Side-chain swaps in a nanobody against a bacterial cupin

The target is a bacterial cupin type-2 domain-containing protein, possibly a single domain of it: MAVAMALPNCCNQLNAQNMEKKSPEQTSVFPTGDKLPEMFSQYFIGQAYLARLTQNKDLNCPISNVTFEPGCRNNWHSHTGGQILIAISGKGYYQARGEAARLLLPGDIVEIPANVEHWHGAAPDSWFSHLAIECNPQTNKNTWLEPVDDKQYTEAILK

The starting binder is a nanobody of 123 residues: QLQLQESGPGLVKPSETLSLTCTVSGGSIDSSKYAGGWIRQPPGKGLEWIGHIYQFVLRFYNPSLENRVTISVDTSKNQFSLKLSSVTAADTAVYYCARRDASDPNFYGSDVRGQGTLVTVSS

Structure prediction before any mutation:
Amino acid sequence: MAVAMALPNCCNQLNAQNMEKKSPEQTSVFPTGDKLPEMFSQYFIGQAYLARLTQNKDLNCPISNVTFEPGCRNNWHSHTGGQILIAISGKGYYQARGEAARLLLPGDIVEIPANVEHWHGAAPDSWFSHLAIECNPQTNKNTWLEPVDDKQYTEAILK
Amino acid sequence: QLQLQESGPGLVKPSETLSLTCTVSGGSIDSSKYAGGWIRQPPGKGLEWIGHIYQFVLRFYNPSLENRVTISVDTSKNQFSLKLSSVTAADTAVYYCARRDASDPNFYGSDVRGQGTLVTVSS
């Protein structure tokens, strides 16, 4: 009894599945680093990771790779000296208060102006990593605000 | 061994900015295990957490003070600083810089602390 429809080319289907987007940590050239420790849990929903990339203290220009698990995002916050984000791997979002969220893909750059309240993090179905470049590190000040709860997050990324 | 040393003026006039520097020697606070920060103790009162910096990147401030507090870093000198603006007599305290284990939930905890420096706010 052989009433099986000829399957589509299984090798092509398997090859297509193997070519599906890999998680950011599998394709990133920068280390993921360590989990942010418990003292930071009040400033994020979900789990993020930090790897300090620069070591030469004389340059006074710290650069880090920040990685977010799917759905992870930081609270609303601002920087008096600004910040630059460079998306490296996966899919994420950035939103300034009062504006629509912006999808971030590898190669996207966000120049965050002084005192603009914003958040960023991973898409719900993807890891996300970006470089963080600390602007004006001698005077820069962060102000942490409220969490981006699930309702805000979902509404932002649907648009 | 890791040592922390506060420096800065011991007397500040009301409404001015209190400015302190913490110099780190014999080690570093820029690891995934530790945060560097500031705490203070007003005369006859308990400790008050002011703020922390983690790996010279992430900054966290006590909400009651955050509008007046800036913690900054000079990685070339292995230093971090405190500025507290618009001071009043209530800001008179012994100020300590400290290293905190980042996994410790106690905001006032420290495993290495400077000797402390008294800052008096007076006319």
């Amino acid at each position: 009894m052989a009433v099986a429809m000829a399957l589509p080319n299984c090798c092509n289907q398997l090859n297509a599945q193997n070519m599906e987007k890999k998680s950011p940590e599998q394709t990133s050239v920068f280390p993921t680093g360590d989990k942010l420790p418990e003292m930071f849990s009040q400033y994020f929903i979900g789990q993020a990771y930090l790897a300090r990339l620069t070591q030469n203290k004389d340059l006074n220009c710290p650069i880090s790779n920040v990685t977010f698990e799917p759905g992870c995002r930081n609270n609303w916050h601002s920087h008096t000296g600004g910040q630059i984000l460079i998306a490296i791997s996966g899919k994420g979002y950035y939103q300034a208060r009062g504006e629509a969220a912006r999808l971030l893909l590898p190669g996207d750059i966000v120049e965050i102006p002084a005192n603009v309240e914003h958040w960023h993090g991973a898409a719900p179905d993807s890891w996300f990593s970006h470089l963080a470049i600390e602007c004006n590190p001698q005077t820069n000040k962060n102000t942490w605000l409220e969490p981006v709860d699930d309702k805000q997050y979902t509404e932002a990324i649907l648009k | 061994q890791l040592q922390l040393q506060e420096s800065g003026p011991g007397l500040v006039k009301p409404s001015e900015t209190l400015s302190l520097t913490c110099t780190v020697s014999g080690g570093s606070i820029d690891s995934s295990k530790y945060a560097g920060g500031w705490i203070r103790q007003p005369p006859g009162k308990g400790l008050e957490w002011i703020g922390h910096i983690y790996q010279f990147v992430l900054r966290f401030y006590n909400p009651s003070l955050e509008n007046r507090v800036t913690i900054s870093v000079d990685t070339s000198k292995n230093q971090f600083s405190l500025k507290l603006s618009s001071v009043t007599a209530a800001d008179t305290a012994v100020y300590y810089c400290a290293r905190r284990d980042a996994s410790d939930p106690n905001f006032y905890g420290s495993d290495v602390r400077g000797q402390g420096t008294l800052v008096t706010v007076s006319s």

The modelled site on the target combines hydrophobic residues (Pro37, Met39, Phe40, Tyr43, Leu50, Pro62, Trp144) with charged and polar ones (including Glu38, Arg52, Lys57, Lys141 and Asn142), spread over helices, strands and loops. All structures and outcomes here are predictions, with no binding experiment behind them. Numbering runs sequentially along each chain and follows no antibody scheme. Each trial is compared with the baseline, the best design up to that point.

In trial 1, Ser32Gln + Tyr54Leu, in the binding loops CDR1 and CDR2, is expected to give a weaker binder. One swap lengthens a polar side chain and the other removes an aromatic ring. Neither this variant nor the starting design can be placed reliably on the target, so contacts cannot explain the loss or assign it to either swap.

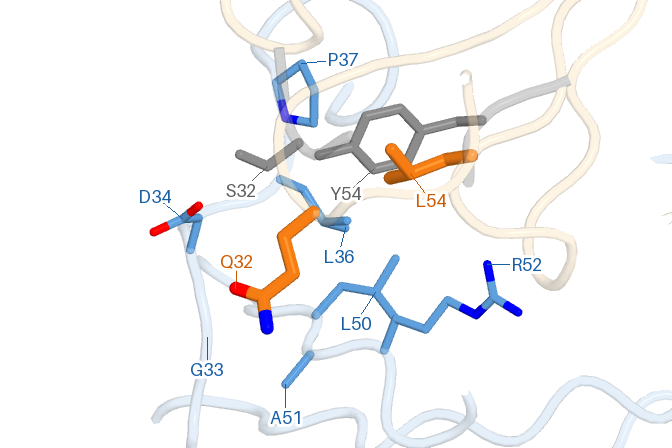
Ser32Gln + Tyr54Leu near target Leu36, Pro37, Leu50 and Arg52, with old side chains gray, new ones orange and target residues blue. The close-ups each come from a single predicted structure, whose polar contacts are dashed; only those that persist from model to model count as bonds in the text.

Trial 2, Phe60Leu in CDR2, leaves predicted binding about the same. The leucine settles against target Met39, Phe40 and Tyr43, a reasonable home for a hydrophobic side chain, but the uncertain starting complex offers no comparison. The swap is not kept.

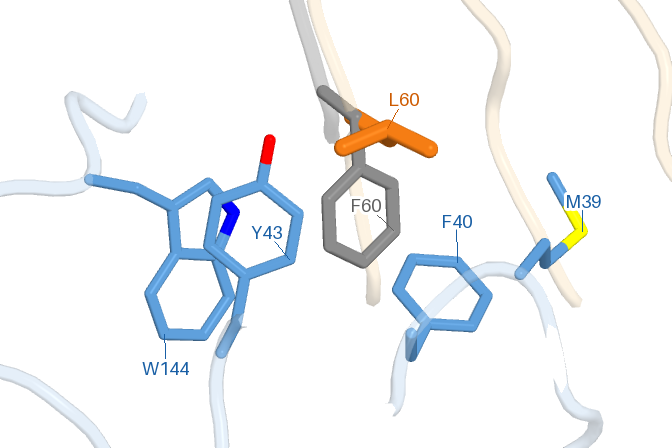
Phe60Leu beside target Met39, Phe40, Tyr43 and Trp144.

With Val57Gly in CDR2, the nanobody of trial 3 is less likely to bind, by the model. Glycine removes a branched side chain and may loosen the loop, though there is no dependable binding geometry to confirm this.

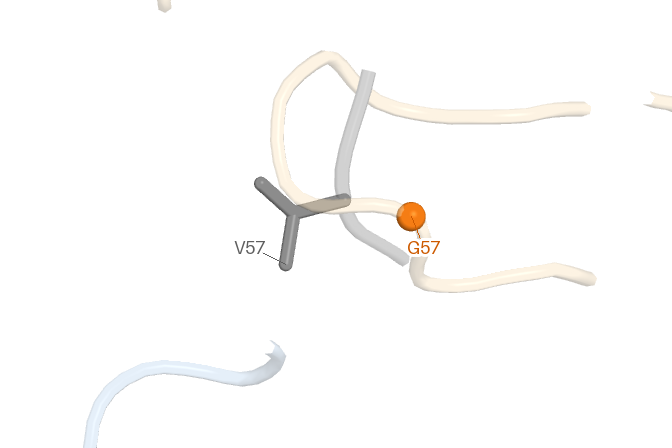
Val57Gly, with the old binder laid onto the new pose and no target residue close enough to draw.

Trial 4 makes Ala102Tyr in CDR3, and the variant is predicted to bind more weakly. A large ring may fit poorly in place of a methyl group, but the placement of both designs is too uncertain to tell.

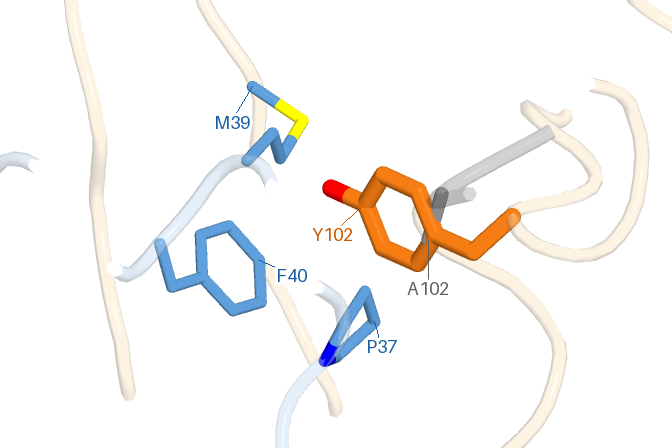
Ala102Tyr near target Pro37, Met39 and Phe40.

In trial 5, Tyr54Phe + Tyr61Trp, both in CDR2, is expected to make a weaker binder. The pair deletes a hydroxyl at one position and enlarges the ring at the other. Without a trustworthy complex the cause stays open, and the starting design remains the baseline.

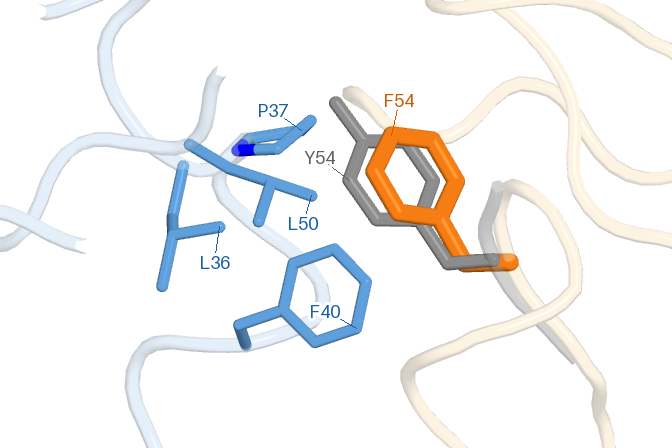
Tyr54Phe near target Leu36, Pro37, Phe40 and Leu50.

Trial 6 makes Leu58Tyr in CDR2, and this design is predicted to bind more tightly. The nanobody now takes a defined position, with Tyr58 against target Phe40. Contact between aromatic rings plausibly anchors the loop better than leucine can. Tyr58 enters the baseline.

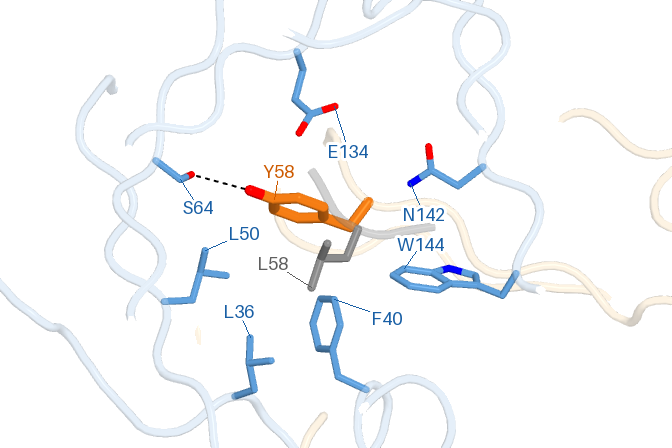
Leu58Tyr among target residues including Leu36, Phe40, Leu50 and Trp144.

In trial 7, Tyr61Leu + Ser103Met, in CDR2 and CDR3, leaves expected binding essentially unchanged. Tyr61 rests on target Lys141, which leucine only grazes. Meanwhile methionine lies against target Pro37, where serine only brushes Pro37 and Glu38. A loss and a gain may cancel, or both may matter little. Neither swap is kept.

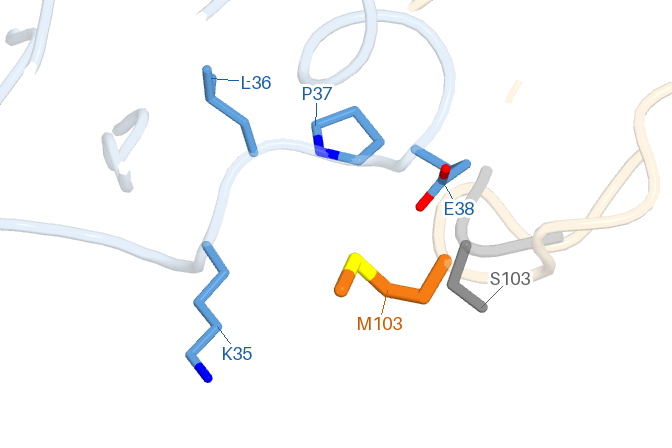
Ser103Met beside target Lys35, Leu36, Pro37 and Glu38.

Trial 8, Phe60Pro in CDR2, yields a design predicted to bind far more weakly. In the baseline, Phe60 nestles among target Met39, Phe40 and Tyr43; with proline, the nanobody has no reliable placement at all. Since leucine is tolerated here in the starting design, the likely trouble is proline's short reach, constrained backbone or missing amide hydrogen.

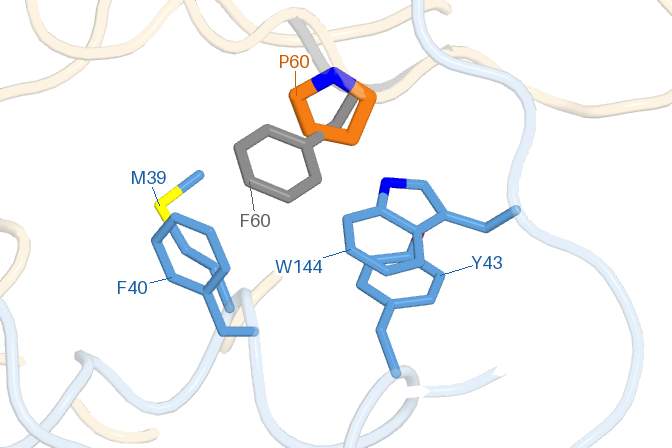
Phe60Pro, with the variant laid onto the earlier design's pose, beside target Met39, Phe40, Tyr43 and Trp144.

After Phe56Gly in CDR2, the design of trial 9 is about as likely to bind as the baseline, by the model. Removing the ring nearly abolishes this position's contact with target Lys57, while the backbone of binder Gln55 gains a hydrogen bond to target Arg52. That bond may offset the lost packing. The baseline keeps Phe56.

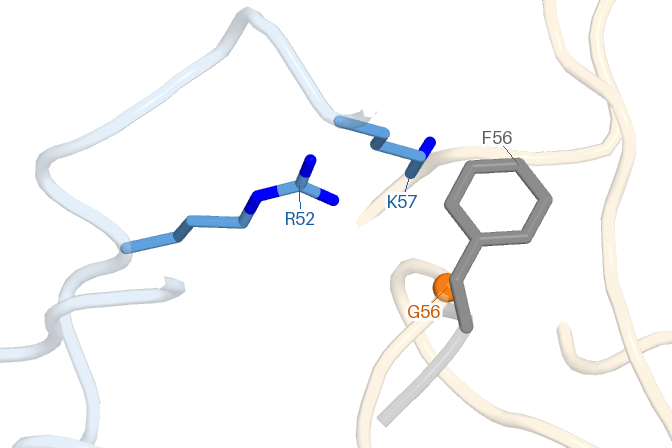
Phe56Gly beside target Arg52 and Lys57.

In trial 10, Arg100Gln in CDR3 is expected to produce a weaker binder. Arginine lies against target Met39, whereas the shorter glutamine makes no lasting contact. Binder Phe60 also loses Met39, though it picks up target Trp144. The result suggests that covering Met39 matters, and that arginine's long hydrocarbon stem helps to do it.

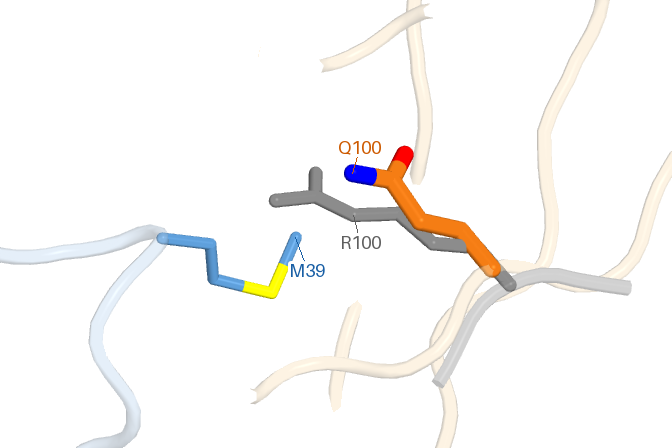
Arg100Gln beside target Met39.

Trial 11 makes Arg59Thr in CDR2, and the variant is predicted to bind more tightly. Arginine hydrogen-bonds to the backbone of target Pro137. Threonine instead bonds to the backbone of target Asn142, while its own backbone bonds to target Trp144. Binder Phe60 also gains contact with Trp144, this time without giving up Met39. The short polar side chain probably lets this stretch sit closer to the target. Thr59 is carried forward.

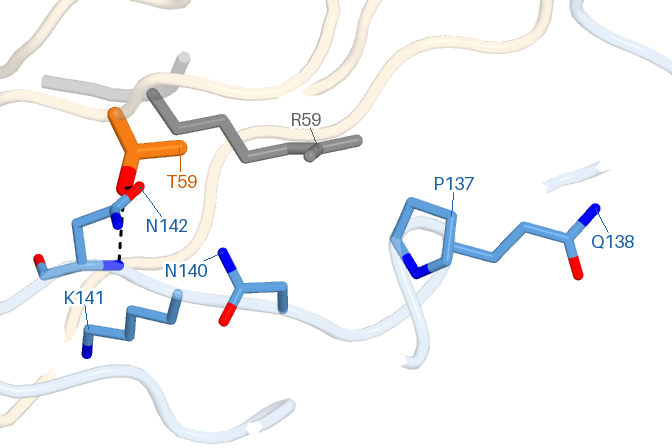
Arg59Thr beside target Pro137, Gln138, Asn140, Lys141 and Asn142.

In trial 12, Ser103Asp + Phe107Pro, both in CDR3, is expected to give a stronger binder. Where serine scarcely reaches target Glu38, aspartate hydrogen-bonds to its backbone and rests on target Pro37. A carboxylate can accept a bond from a backbone amide even when that residue is itself acidic. Proline gives up Phe107's contact with target Gln42, and binder Phe56 gains one with target Pro62. The benefit could come from the new bond, a stiffer loop or both, as neither swap is tested alone. Both join the baseline.

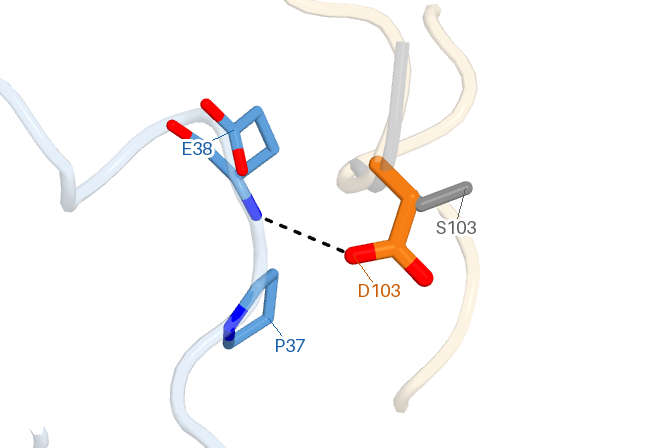
Ser103Asp beside target Pro37 and Glu38.

Trial 13, Val57Leu in CDR2, makes no appreciable difference to predicted binding. Leucine touches target Pro62 and Glu134 just as valine does, while binder Phe56 loses Pro62. The extra carbon seems to add nothing useful, and Val57 stays.

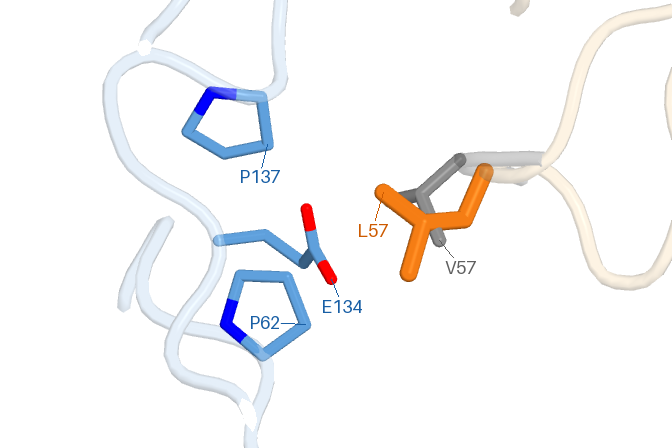
Val57Leu beside target Pro62, Glu134 and Pro137.

With Ala35Leu in CDR1, the design of trial 14 is less likely to bind, by the model. Either side chain touches target Met39, but with leucine, binder His52 and Tyr54 lose that methionine, and binder Ala102 loses its backbone hydrogen bond with target Glu38. A new bond from binder Gln55 to target Arg52 does not make up the difference. The larger residue apparently crowds its neighbours away from Met39.

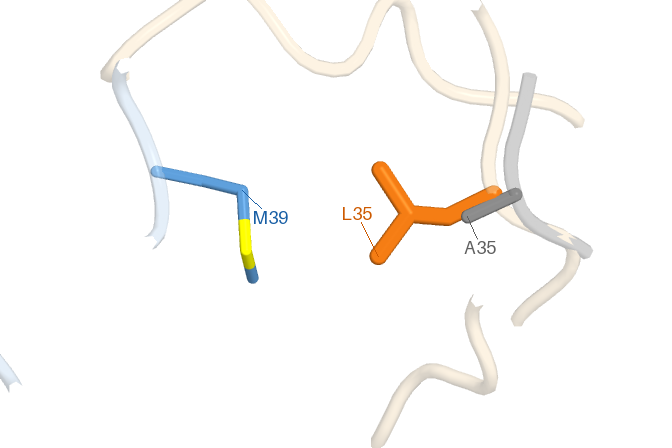
Ala35Leu beside target Met39.

Trial 15 makes Thr59Ala in CDR2, and the variant is predicted to bind more weakly. The hydrogen bonds to target Asn142 and Trp144 disappear, leaving a glancing contact with Trp144. Binder Asp30 also loses its salt bridge to target Lys57, and binder Phe56 and Phe60 part from target Pro62 and Trp144, respectively. Small size alone therefore seems insufficient at position 59; threonine's hydroxyl, and perhaps its branching, probably helps seat the wider interface.

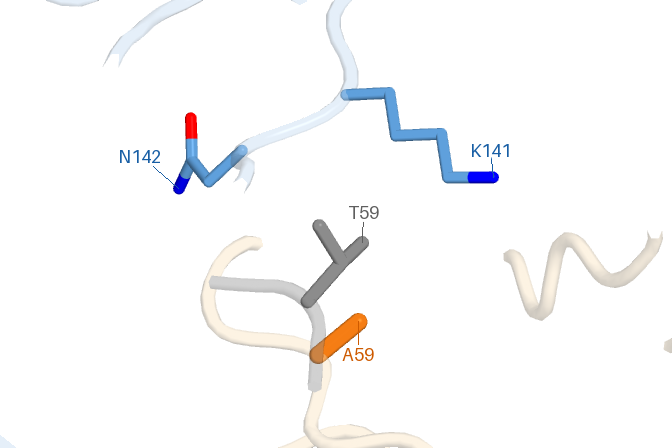
Thr59Ala beside target Lys141 and Asn142.

The best design is that of trial 12, carrying Leu58Tyr + Arg59Thr + Ser103Asp + Phe107Pro. It is expected to be a far stronger binder than the starting nanobody, although confidence in its modelled interface is only moderate.

Its sequence is: QLQLQESGPGLVKPSETLSLTCTVSGGSIDSSKYAGGWIRQPPGKGLEWIGHIYQFVYTFYNPSLENRVTISVDTSKNQFSLKLSSVTAADTAVYYCARRDADDPNPYGSDVRGQGTLVTVSS

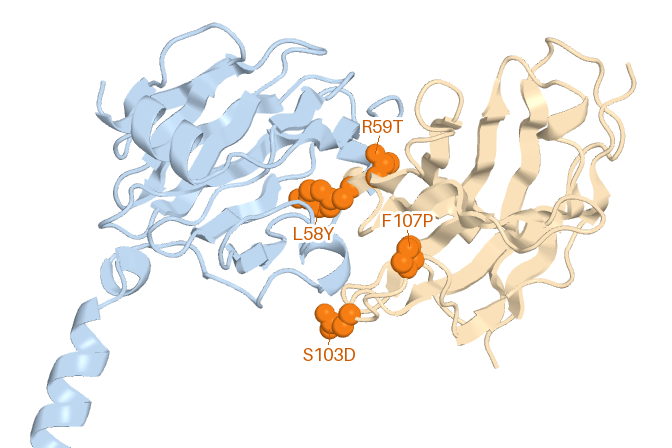
The whole final complex, with the target pale blue, the binder pale orange and the side chains that differ from the start as orange spheres.

Against this target, the predictions favor a binder that encloses target Met39 and Phe40 and adds hydrogen bonds to the nearby target backbone. CDR2 carries much of the interface, with an aromatic residue favored at 58, a short hydrogen-bonding threonine at 59, and a substantial hydrophobic side chain at 60. Binder His52, Tyr54, a small Ala35, a long Arg100 and Ala102 complete the enclosure of Met39. In CDR3, Asp103 and Pro107 are favored as a pair. Position 56 is forgiving, and 57 accepts valine or leucine.

The predictions argue most strongly against proline at 60. They also disfavor added bulk at 35, glutamine at 100 and alanine or arginine at 59, along with glycine at 57 and tyrosine at 102, both tried only in the poorly placed starting design.